# Nanobody edits at an acyl carrier protein surface

Target, acyl carrier protein from an unclassified Elusimicrobiota: MTREEIVEEVNKILAEQFELDPAGLKEPGTKLQEELGLDSLDAVDIVVTMEKKFGCRIQEAEAREIRTLNQLYDCINKLKNP

Starting nanobody, with residues numbered in sequence along the chain: QVQLQESGGGLVQPGGSLRLSCAASGSIFNITLMGWYRQTPGNQRELVATIRRTGYIRYADSLKGRFTISRENAENTVYLQMNSLKPEDTAIYYCKYRILSPDVGSYHYWGQGTQVTVSS

In silico complex, binder last:
């Protein structure tokens, strides 16, 4: 998958399953907790959801470093395109 | 098992106000999101407002601040204050919760709906 395809699919999931406003997903530097109101329970939910969608495994250490949309995309891109 | 029950709907004249409430009962775990949706005949349900466990709030763009979502911290209850009601607000209003369960993942639960009718 291209990085652009990953961004599109991730944002679709975030908007449709996590009820996030698509307008708030336009900037890759957007902070998941501070700007989107997501907490640690949401983080677990997002990681599990993305693992199922992309058929990958995100290690706990890697998940803890995800704080922005761009870091989420980078994490998935790295696992899909090693 | 989780059950949601809406209340506060009814018939109101244009310009009037209603306050909807939704209470959850059953085996309640981590509620990450509470929200309100509405549906008119022949159309899909549309988002009205959501409030996250963190207090982050989202409203549908078209509502122009006429509606206010809130929650009761001591109870699993969400409210929708609807002011300056218009005939186009006539719909069935549903509450929705997203609940994270460690055993089985995340689930969306829907209420049965409450009718709001705004008629001159």
């Amino acid at each position: 998958m291209t990085r652009e395809e990953i961004v599109e699919e991730v944002n679709k999931i975030l908007a449709e399953q996590f009820e996030l406003d698509p307008a708030g997903l336009k900037e890759p530097g957007t902070k998941l907790q501070e700007e989107l109101g997501l907490d640690s329970l949401d983080a677990v939910d997002i990681v599990v959801t993305m693992e199922k969608k992309f058929g990958c495994r995100i290690q706990e250490a890697e998940a803890r470093e995800i704080r922005t949309l761009n870091q989420l995309y980078d994490c998935i891109n790295k696992l899909k395109n090693p | 098992q989780v059950q949601l029950q809406e209340s506060g709907g009814g018939l109101v004249q244009p310009g009037g106000s209603l306050r909807l409430s939704c209470a959850a009962s059953g085996s309640i775990f981590n509620i990450t999101l509470m929200g309100w949706y509405r549906q008119t005949p022949g159309n899909q349900r549309e988002l009205v407002a959501t409030i996250r466990r963190t207090g982050y709030i989202r409203y549908a763009d078209s509502l122009k601040g006429r509606f206010t979502i809130s929650r009761e911290n001591a109870e699993n209850t969400v409210y929708l204050q609807m002011n300056s009601l218009k005939p186009e607000d006539t719909a069935i209003y549903y509450c929705k919760y997203r609940i994270l369960s460690p055993d089985v993942g995340s689930y969306h639960y829907w209420g049965q709906g409450t009718q709001v009718t705004v008629s001159s």

The structures and the outcomes below are all computed; no effect described here has been checked at the bench.

## CDR2 and CDR3 across Phe18, Gly37 and Asp42

The first edit was Arg52Lys, in CDR2 of the binder. It ranked worse than the starting design, which stayed as the template. Arg52 had formed a salt bridge with target Asp42, hydrogen-bonded to the backbone of target Phe18 and rested against target Leu38. Lys52 kept the last two contacts but lost the salt bridge. Lysine is also positively charged, so the inference is that charge alone was not enough here without the pairing to Asp42.

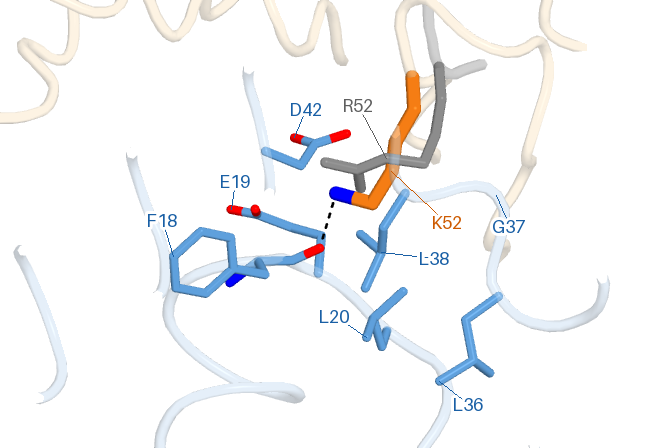
Arg52Lys near target Phe18, Leu38 and Asp42, with the old side chain in gray, the new one in orange and the target's residues in blue. Throughout, dashed lines are the polar contacts of just the one model drawn; the text follows the consensus of the predictions, so the two can differ.

The next step paired Tyr56Thr in CDR2 with Arg98Tyr in CDR3. The pair scored far below the template, and neither edit was kept. Tyr56 had lain against target Leu36 and Gly37, which the smaller Thr56 only grazed. Arg98 had bridged to target Asp45, bonded to the backbone of target Gln17 and covered target Phe18; Tyr98 kept only a hydrogen bond to Asp45. Lost contact area and lost positive charge may both have mattered, but this step cannot separate them.

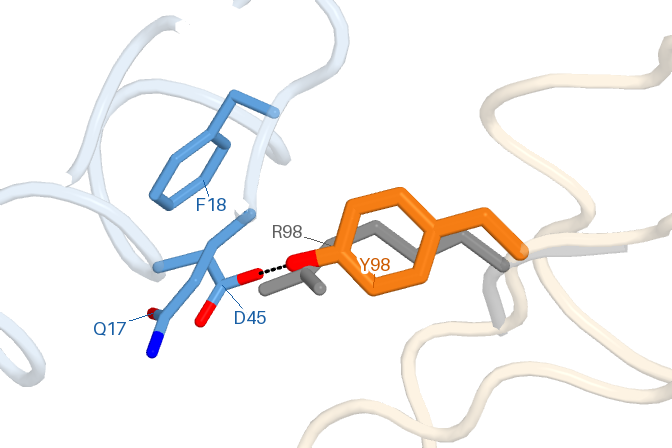
Arg98Tyr beside target Gln17, Phe18 and Asp45.

Another pair followed: Tyr56Arg in CDR2 and His108Asn in CDR3. Together they ranked better, and both were carried into the template. Arg56 still lay against target Leu36 and Gly37, and added a hydrogen bond to the backbone of target Glu35. Residue 108 made only marginal contact before and after. Elsewhere, binder Arg98 gained a hydrogen bond to target Thr49, while binder Leu100 moved off target Leu41. A positive side chain plausibly suits the neighborhood of Glu35, though the pair does not show which edit deserved the credit.

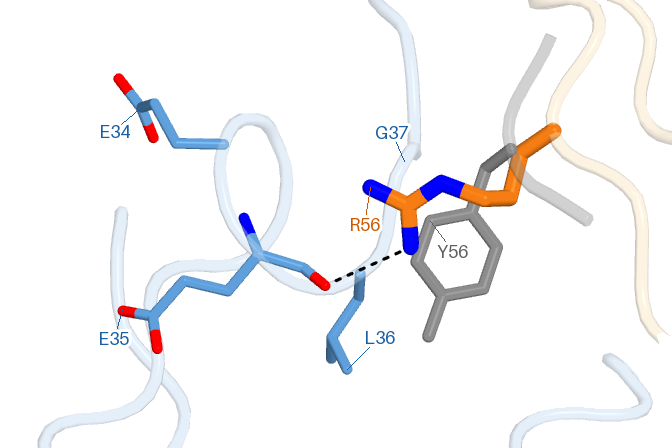
Tyr56Arg near target Glu35, Leu36 and Gly37.

Position 52 came up again with Arg52Leu. Predicted affinity decreased, and the template kept Arg52. The salt bridge with target Asp42 and the hydrogen bond to the backbone of target Phe18 both disappeared, leaving Leu52 in only light contact with its surroundings. Binder Thr32 gained a hydrogen bond to target Asp45, and binder Leu100 returned to target Leu41, but these gains did not make up the difference. An uncharged, nonpolar side chain is probably a poor partner for Asp42.

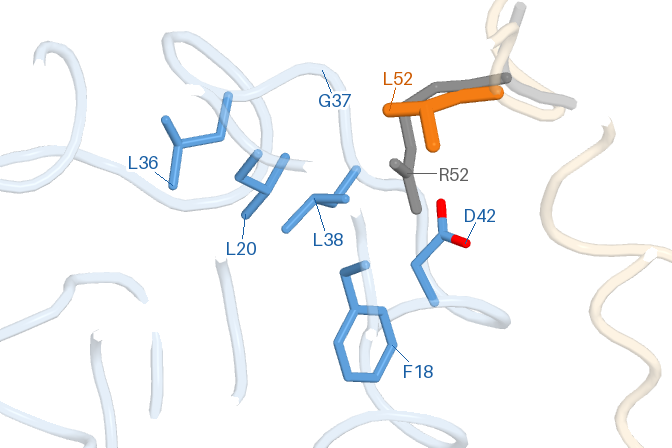
Arg52Leu near target Phe18, Leu38 and Asp42.

## CDR1 beside Leu41 and Asp45

The edit Thr32Tyr changed CDR1. It was predicted to diminish binding greatly, so Thr32 stayed. Thr32 had only skimmed target Leu41, Asp42 and Asp45; Tyr32 pressed against all of them and hydrogen-bonded to Asp45. Meanwhile, binder Arg52 lost its contact with target Leu38, and binder Arg98 lost its contacts with target Phe18 and Thr49. Binder Asp61 also came close to target Asp21, which carries the same negative charge. The larger side chain may have gained its own contacts at its neighbors' expense.

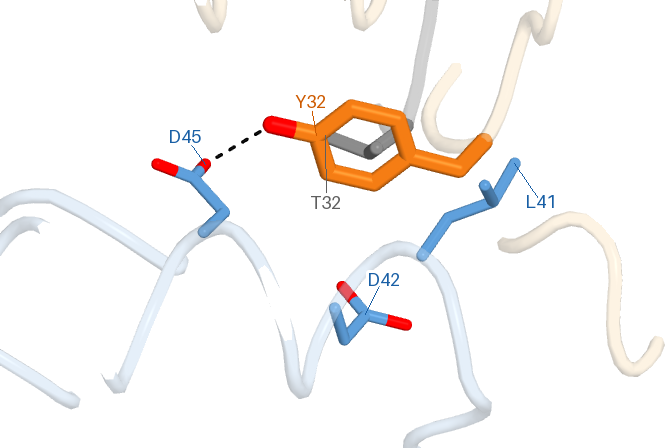
Thr32Tyr near target Leu41, Asp42 and Asp45.

## CDR2 and CDR3 from Gly37 to Glu19

In CDR2, the next edit was Thr54Ser. It ranked higher than the template, and Ser54 was carried forward. Thr54 had hydrogen-bonded to the backbone of target Gly37 and touched both Gly37 and target Asp39. Ser54 kept the hydrogen bond but not the surrounding contact. The contacts therefore show no gain that accounts for the result; an easier fit for the smaller side chain is only a possibility.

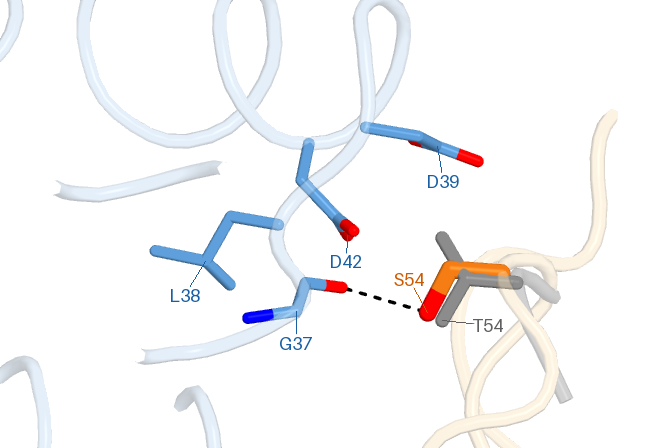
Thr54Ser near target Gly37 and Asp39.

Two CDR3 edits, Lys96Arg and Gly105Ile, were then made together. The pair ranked far worse, and the template kept Lys96 and Gly105. Before the step, Lys96 formed a salt bridge with target Glu19, while Gly105 lightly brushed target Val48 and Lys52. Afterward, the model could not place the binder reliably, so no new contacts can be read. Arginine preserves the positive charge and isoleucine adds bulk where there was none, but the effect cannot be assigned to either.

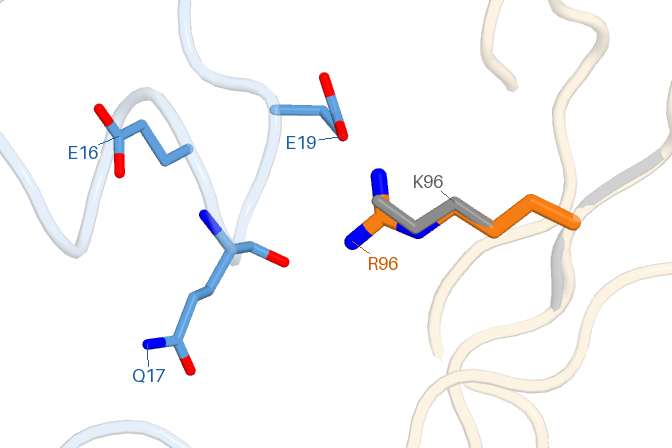
Lys96Arg laid onto the earlier design's pose, near target Glu16, Gln17 and Glu19.

Arg52His returned to the middle of CDR2. It scored far below the template, and Arg52 was retained. His52 touched target Asp42 and hydrogen-bonded to it, but the salt bridge was gone, as was the bond to the backbone of target Phe18. Binder Ser54 lost its bond to the backbone of target Gly37, and binder Arg56 lost its bond to the backbone of target Glu35. New hydrogen bonds from binder Arg98 and Asn108 to target Gln17 did not offset this. Histidine is smaller than arginine and usually mostly uncharged, which may make it a weaker match for Asp42.

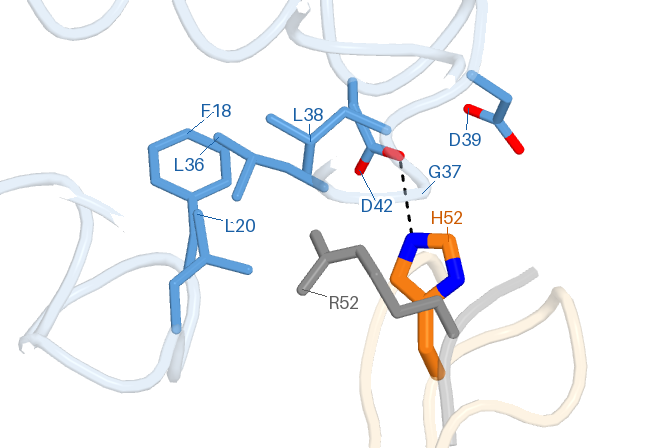
Arg52His near target Phe18, Gly37 and Asp42.

Further along CDR2, the edit was Arg58His. Its predicted affinity decreased sharply, and Arg58 remained in the template. Arg58 had hydrogen-bonded to the backbone of target Glu19 and lain against target Asp21. With His58, the prediction gave no dependable binding arrangement, so the replacement's contacts are unknown. One likely factor is the loss of a long, positively charged side chain beside acidic residues.

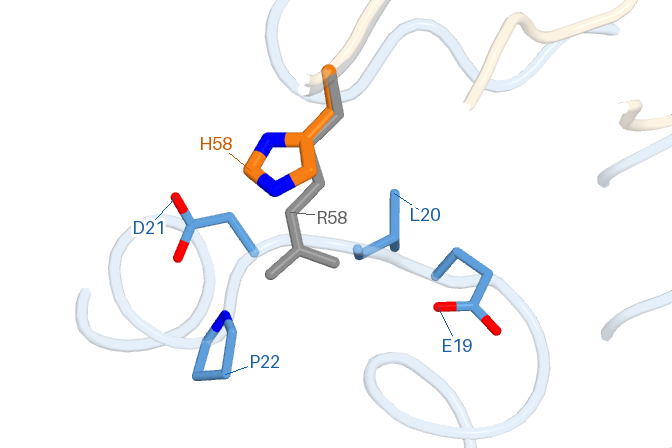
Arg58His laid onto the earlier design's pose, near target Glu19 and Asp21.

## CDR3 between Phe18, Asp45 and Thr49

Arg98Ser tested a short polar side chain in CDR3. It ranked far worse, and Arg98 was kept. Arg98 had covered target Phe18, formed a salt bridge with target Asp45 and hydrogen-bonded to target Thr49. No trustworthy pose emerged for the serine variant. Serine is too short and lacks the charge to replace all of that, which is a plausible reason for the drop.

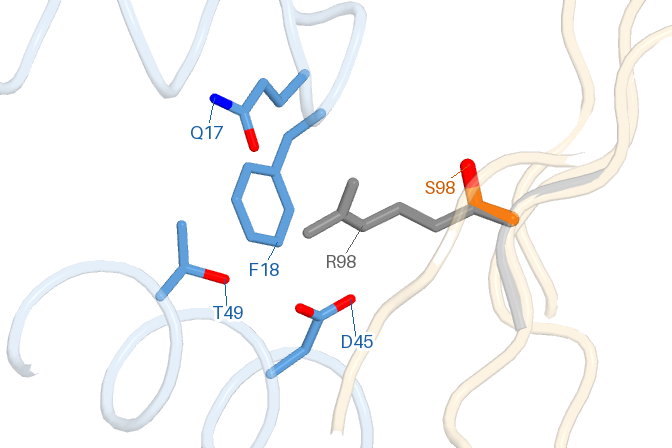
Arg98Ser laid onto the earlier design's pose, near target Phe18, Asp45 and Thr49.

Arg98Leu put a nonpolar side chain at the same position. This, too, was predicted to diminish binding greatly, and the template was unchanged. The same arginine contacts with target Phe18, Asp45 and Thr49 were at stake, and again the model was unsure how the binder would sit. Leucine could in principle suit Phe18, but it cannot pair with the charge of Asp45.

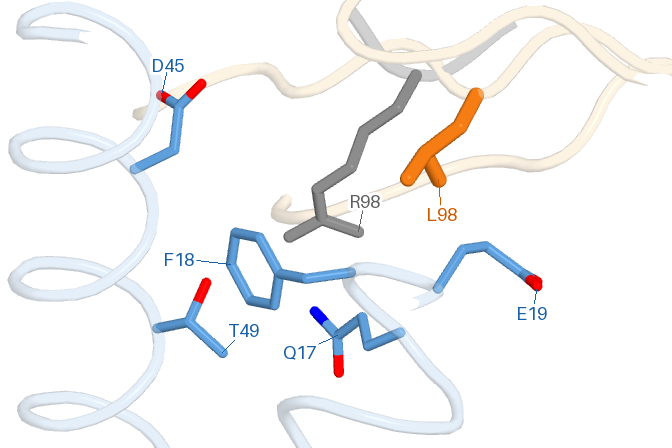
Arg98Leu near target Phe18, Asp45 and Thr49.

## CDR2 and CDR1 around Asp39 and Leu41

At the CDR2 position already changed to serine, the edit was now Ser54Tyr. It ranked lower, and Ser54 stayed. Ser54 had hydrogen-bonded to the backbone of target Gly37; Tyr54 gave up that bond and lay against target Asp39 instead. A bulky aromatic ring beside an acidic side chain was perhaps a poor exchange for the polar contact.

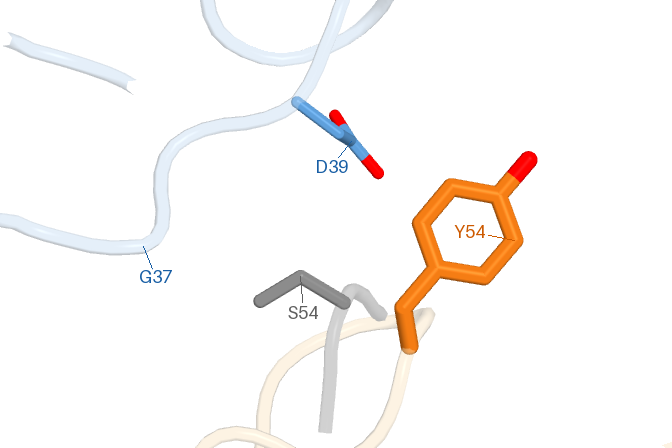
Ser54Tyr near target Gly37 and Asp39.

Thr32Ala made the CDR1 side chain smaller and removed its hydroxyl. The variant scored below the template, which kept Thr32. Both Thr32 and Ala32 rested against target Leu41, so the contacts do not explain the decrease. Loss of polarity near Asp42 and Asp45 of the target is a tentative explanation at most.

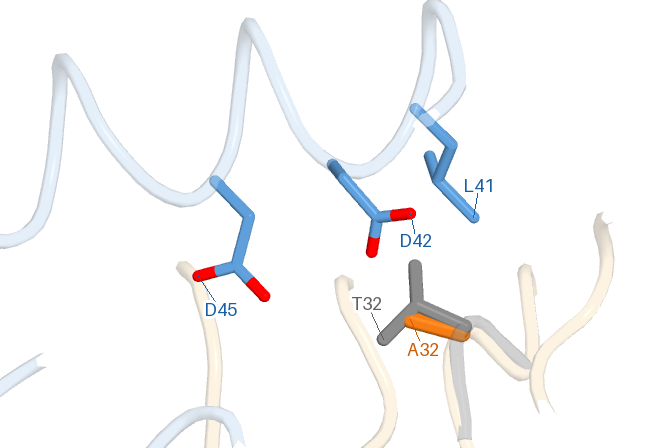
Thr32Ala near target Leu41, Asp42 and Asp45.

Next came Arg53Phe in CDR2. It was predicted to boost binding, and Phe53 entered the template. Arg53 had formed a salt bridge with target Asp39 and lain against target Leu41; Phe53 kept only the contact with Leu41. Around it, binder Thr32 gained contact and a hydrogen bond with target Asp45, while binder Ser54 and Arg56 lost their bonds to the backbones of target Gly37 and Glu35. A nonpolar aromatic side chain probably suits Leu41 well enough to outweigh the lost charge pairing.

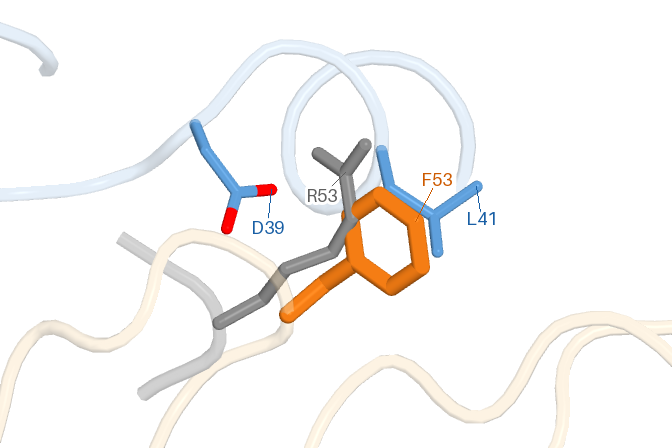
Arg53Phe near target Asp39 and Leu41.

## CDR2 and CDR3 along Gly37, Val44 and Val48

Arg56Phe revisited the outer part of CDR2. It ranked worse, so Arg56 was retained. Arg56 had been touching target Gly37, and Phe56 reached both Gly37 and target Leu36. Binder Ser54 exchanged its hydrogen bond to target Asp39 for one to the backbone of Gly37, and binder Arg98 lost its bond to target Gln17. More contact at position 56 thus did not bring a better rank; the missing positive charge near Glu35 may be part of the reason.

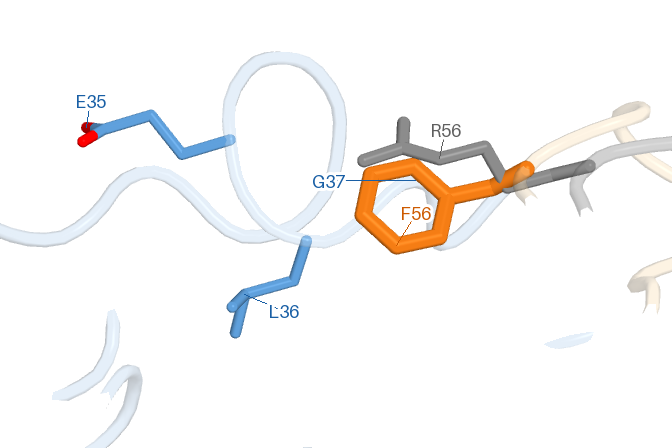
Arg56Phe near target Glu35, Leu36 and Gly37.

In CDR3, the edit was Leu100Phe. Predicted affinity decreased, and Leu100 stayed. Both side chains lay against target Val44, Asp45 and Val48, so the position's own contacts looked alike. The difference appeared at binder Arg98, which lost its hydrogen bond to target Gln17 and its close contact with Asp45. The larger ring may have crowded this region.

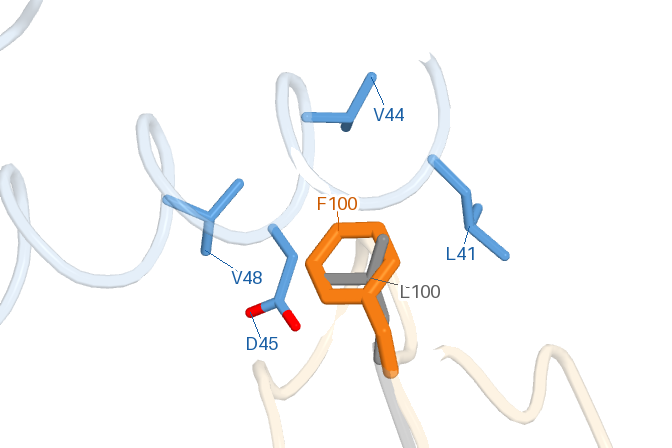
Leu100Phe near target Val44, Asp45 and Val48.

Arg98His then tried a ring at the CDR3 arginine position. It ranked far worse, leaving the template as it was. Arg98 had by then been hydrogen-bonded to target Gln17 and Thr49, in contact with target Phe18 and joined to target Asp45 by a salt bridge. The histidine variant yielded no interface that could be read with confidence. A shorter, usually mostly neutral side chain probably cannot cover all these roles.

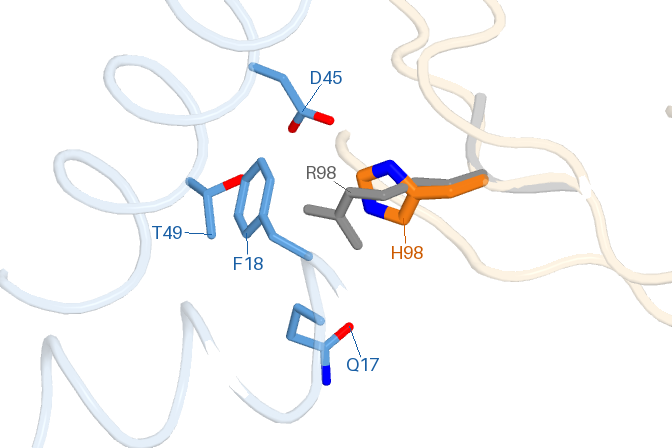
Arg98His laid onto the earlier design's pose, near target Gln17, Phe18, Asp45 and Thr49.

## The overall best design

The best design was the template that carried Tyr56Arg, His108Asn, Thr54Ser and Arg53Phe. It ranked far better than the starting nanobody, and its interface was predicted with confidence.

Final nanobody: QVQLQESGGGLVQPGGSLRLSCAASGSIFNITLMGWYRQTPGNQRELVATIRFSGRIRYADSLKGRFTISRENAENTVYLQMNSLKPEDTAIYYCKYRILSPDVGSYNYWGQGTQVTVSS

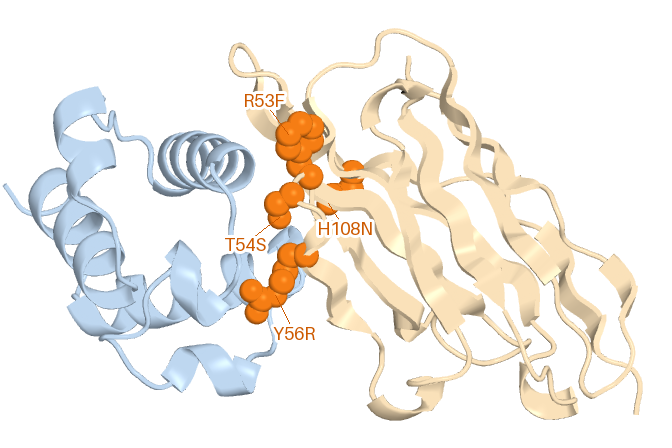
The whole final complex, with the target in pale blue, the binder in pale orange and the side chains that differ from the start as orange spheres.

## What this target wants from a binder

The predictions favor positive side chains opposite the target's acidic residues. Arg98 had the most consistent support: serine, leucine and histidine each ranked far worse, as did tyrosine when paired with another edit. Arg52 was also preferred, over lysine, leucine and histidine, which points to its pairing with target Asp42 rather than to charge alone. Arg58 was favored over histidine, the only alternative tried. Lys96 pairs with target Glu19, but its own importance remains unsettled because it was changed only alongside Gly105.

Positive charge was not favored everywhere. At position 53, beside target Leu41, phenylalanine outranked arginine. At position 56, arginine outranked phenylalanine; its advantage over tyrosine was seen only together with His108Asn.

Size mattered as well. The predictions favor serine at 54 over threonine or tyrosine, threonine at 32 over alanine or tyrosine, and leucine at 100 over phenylalanine, beside target Val44 and Val48. They advise against replacing Arg52 or Arg98, and against adding bulk at 32, 54 or 100 simply to gain contact: larger side chains there sometimes touched more of the target and still ranked lower.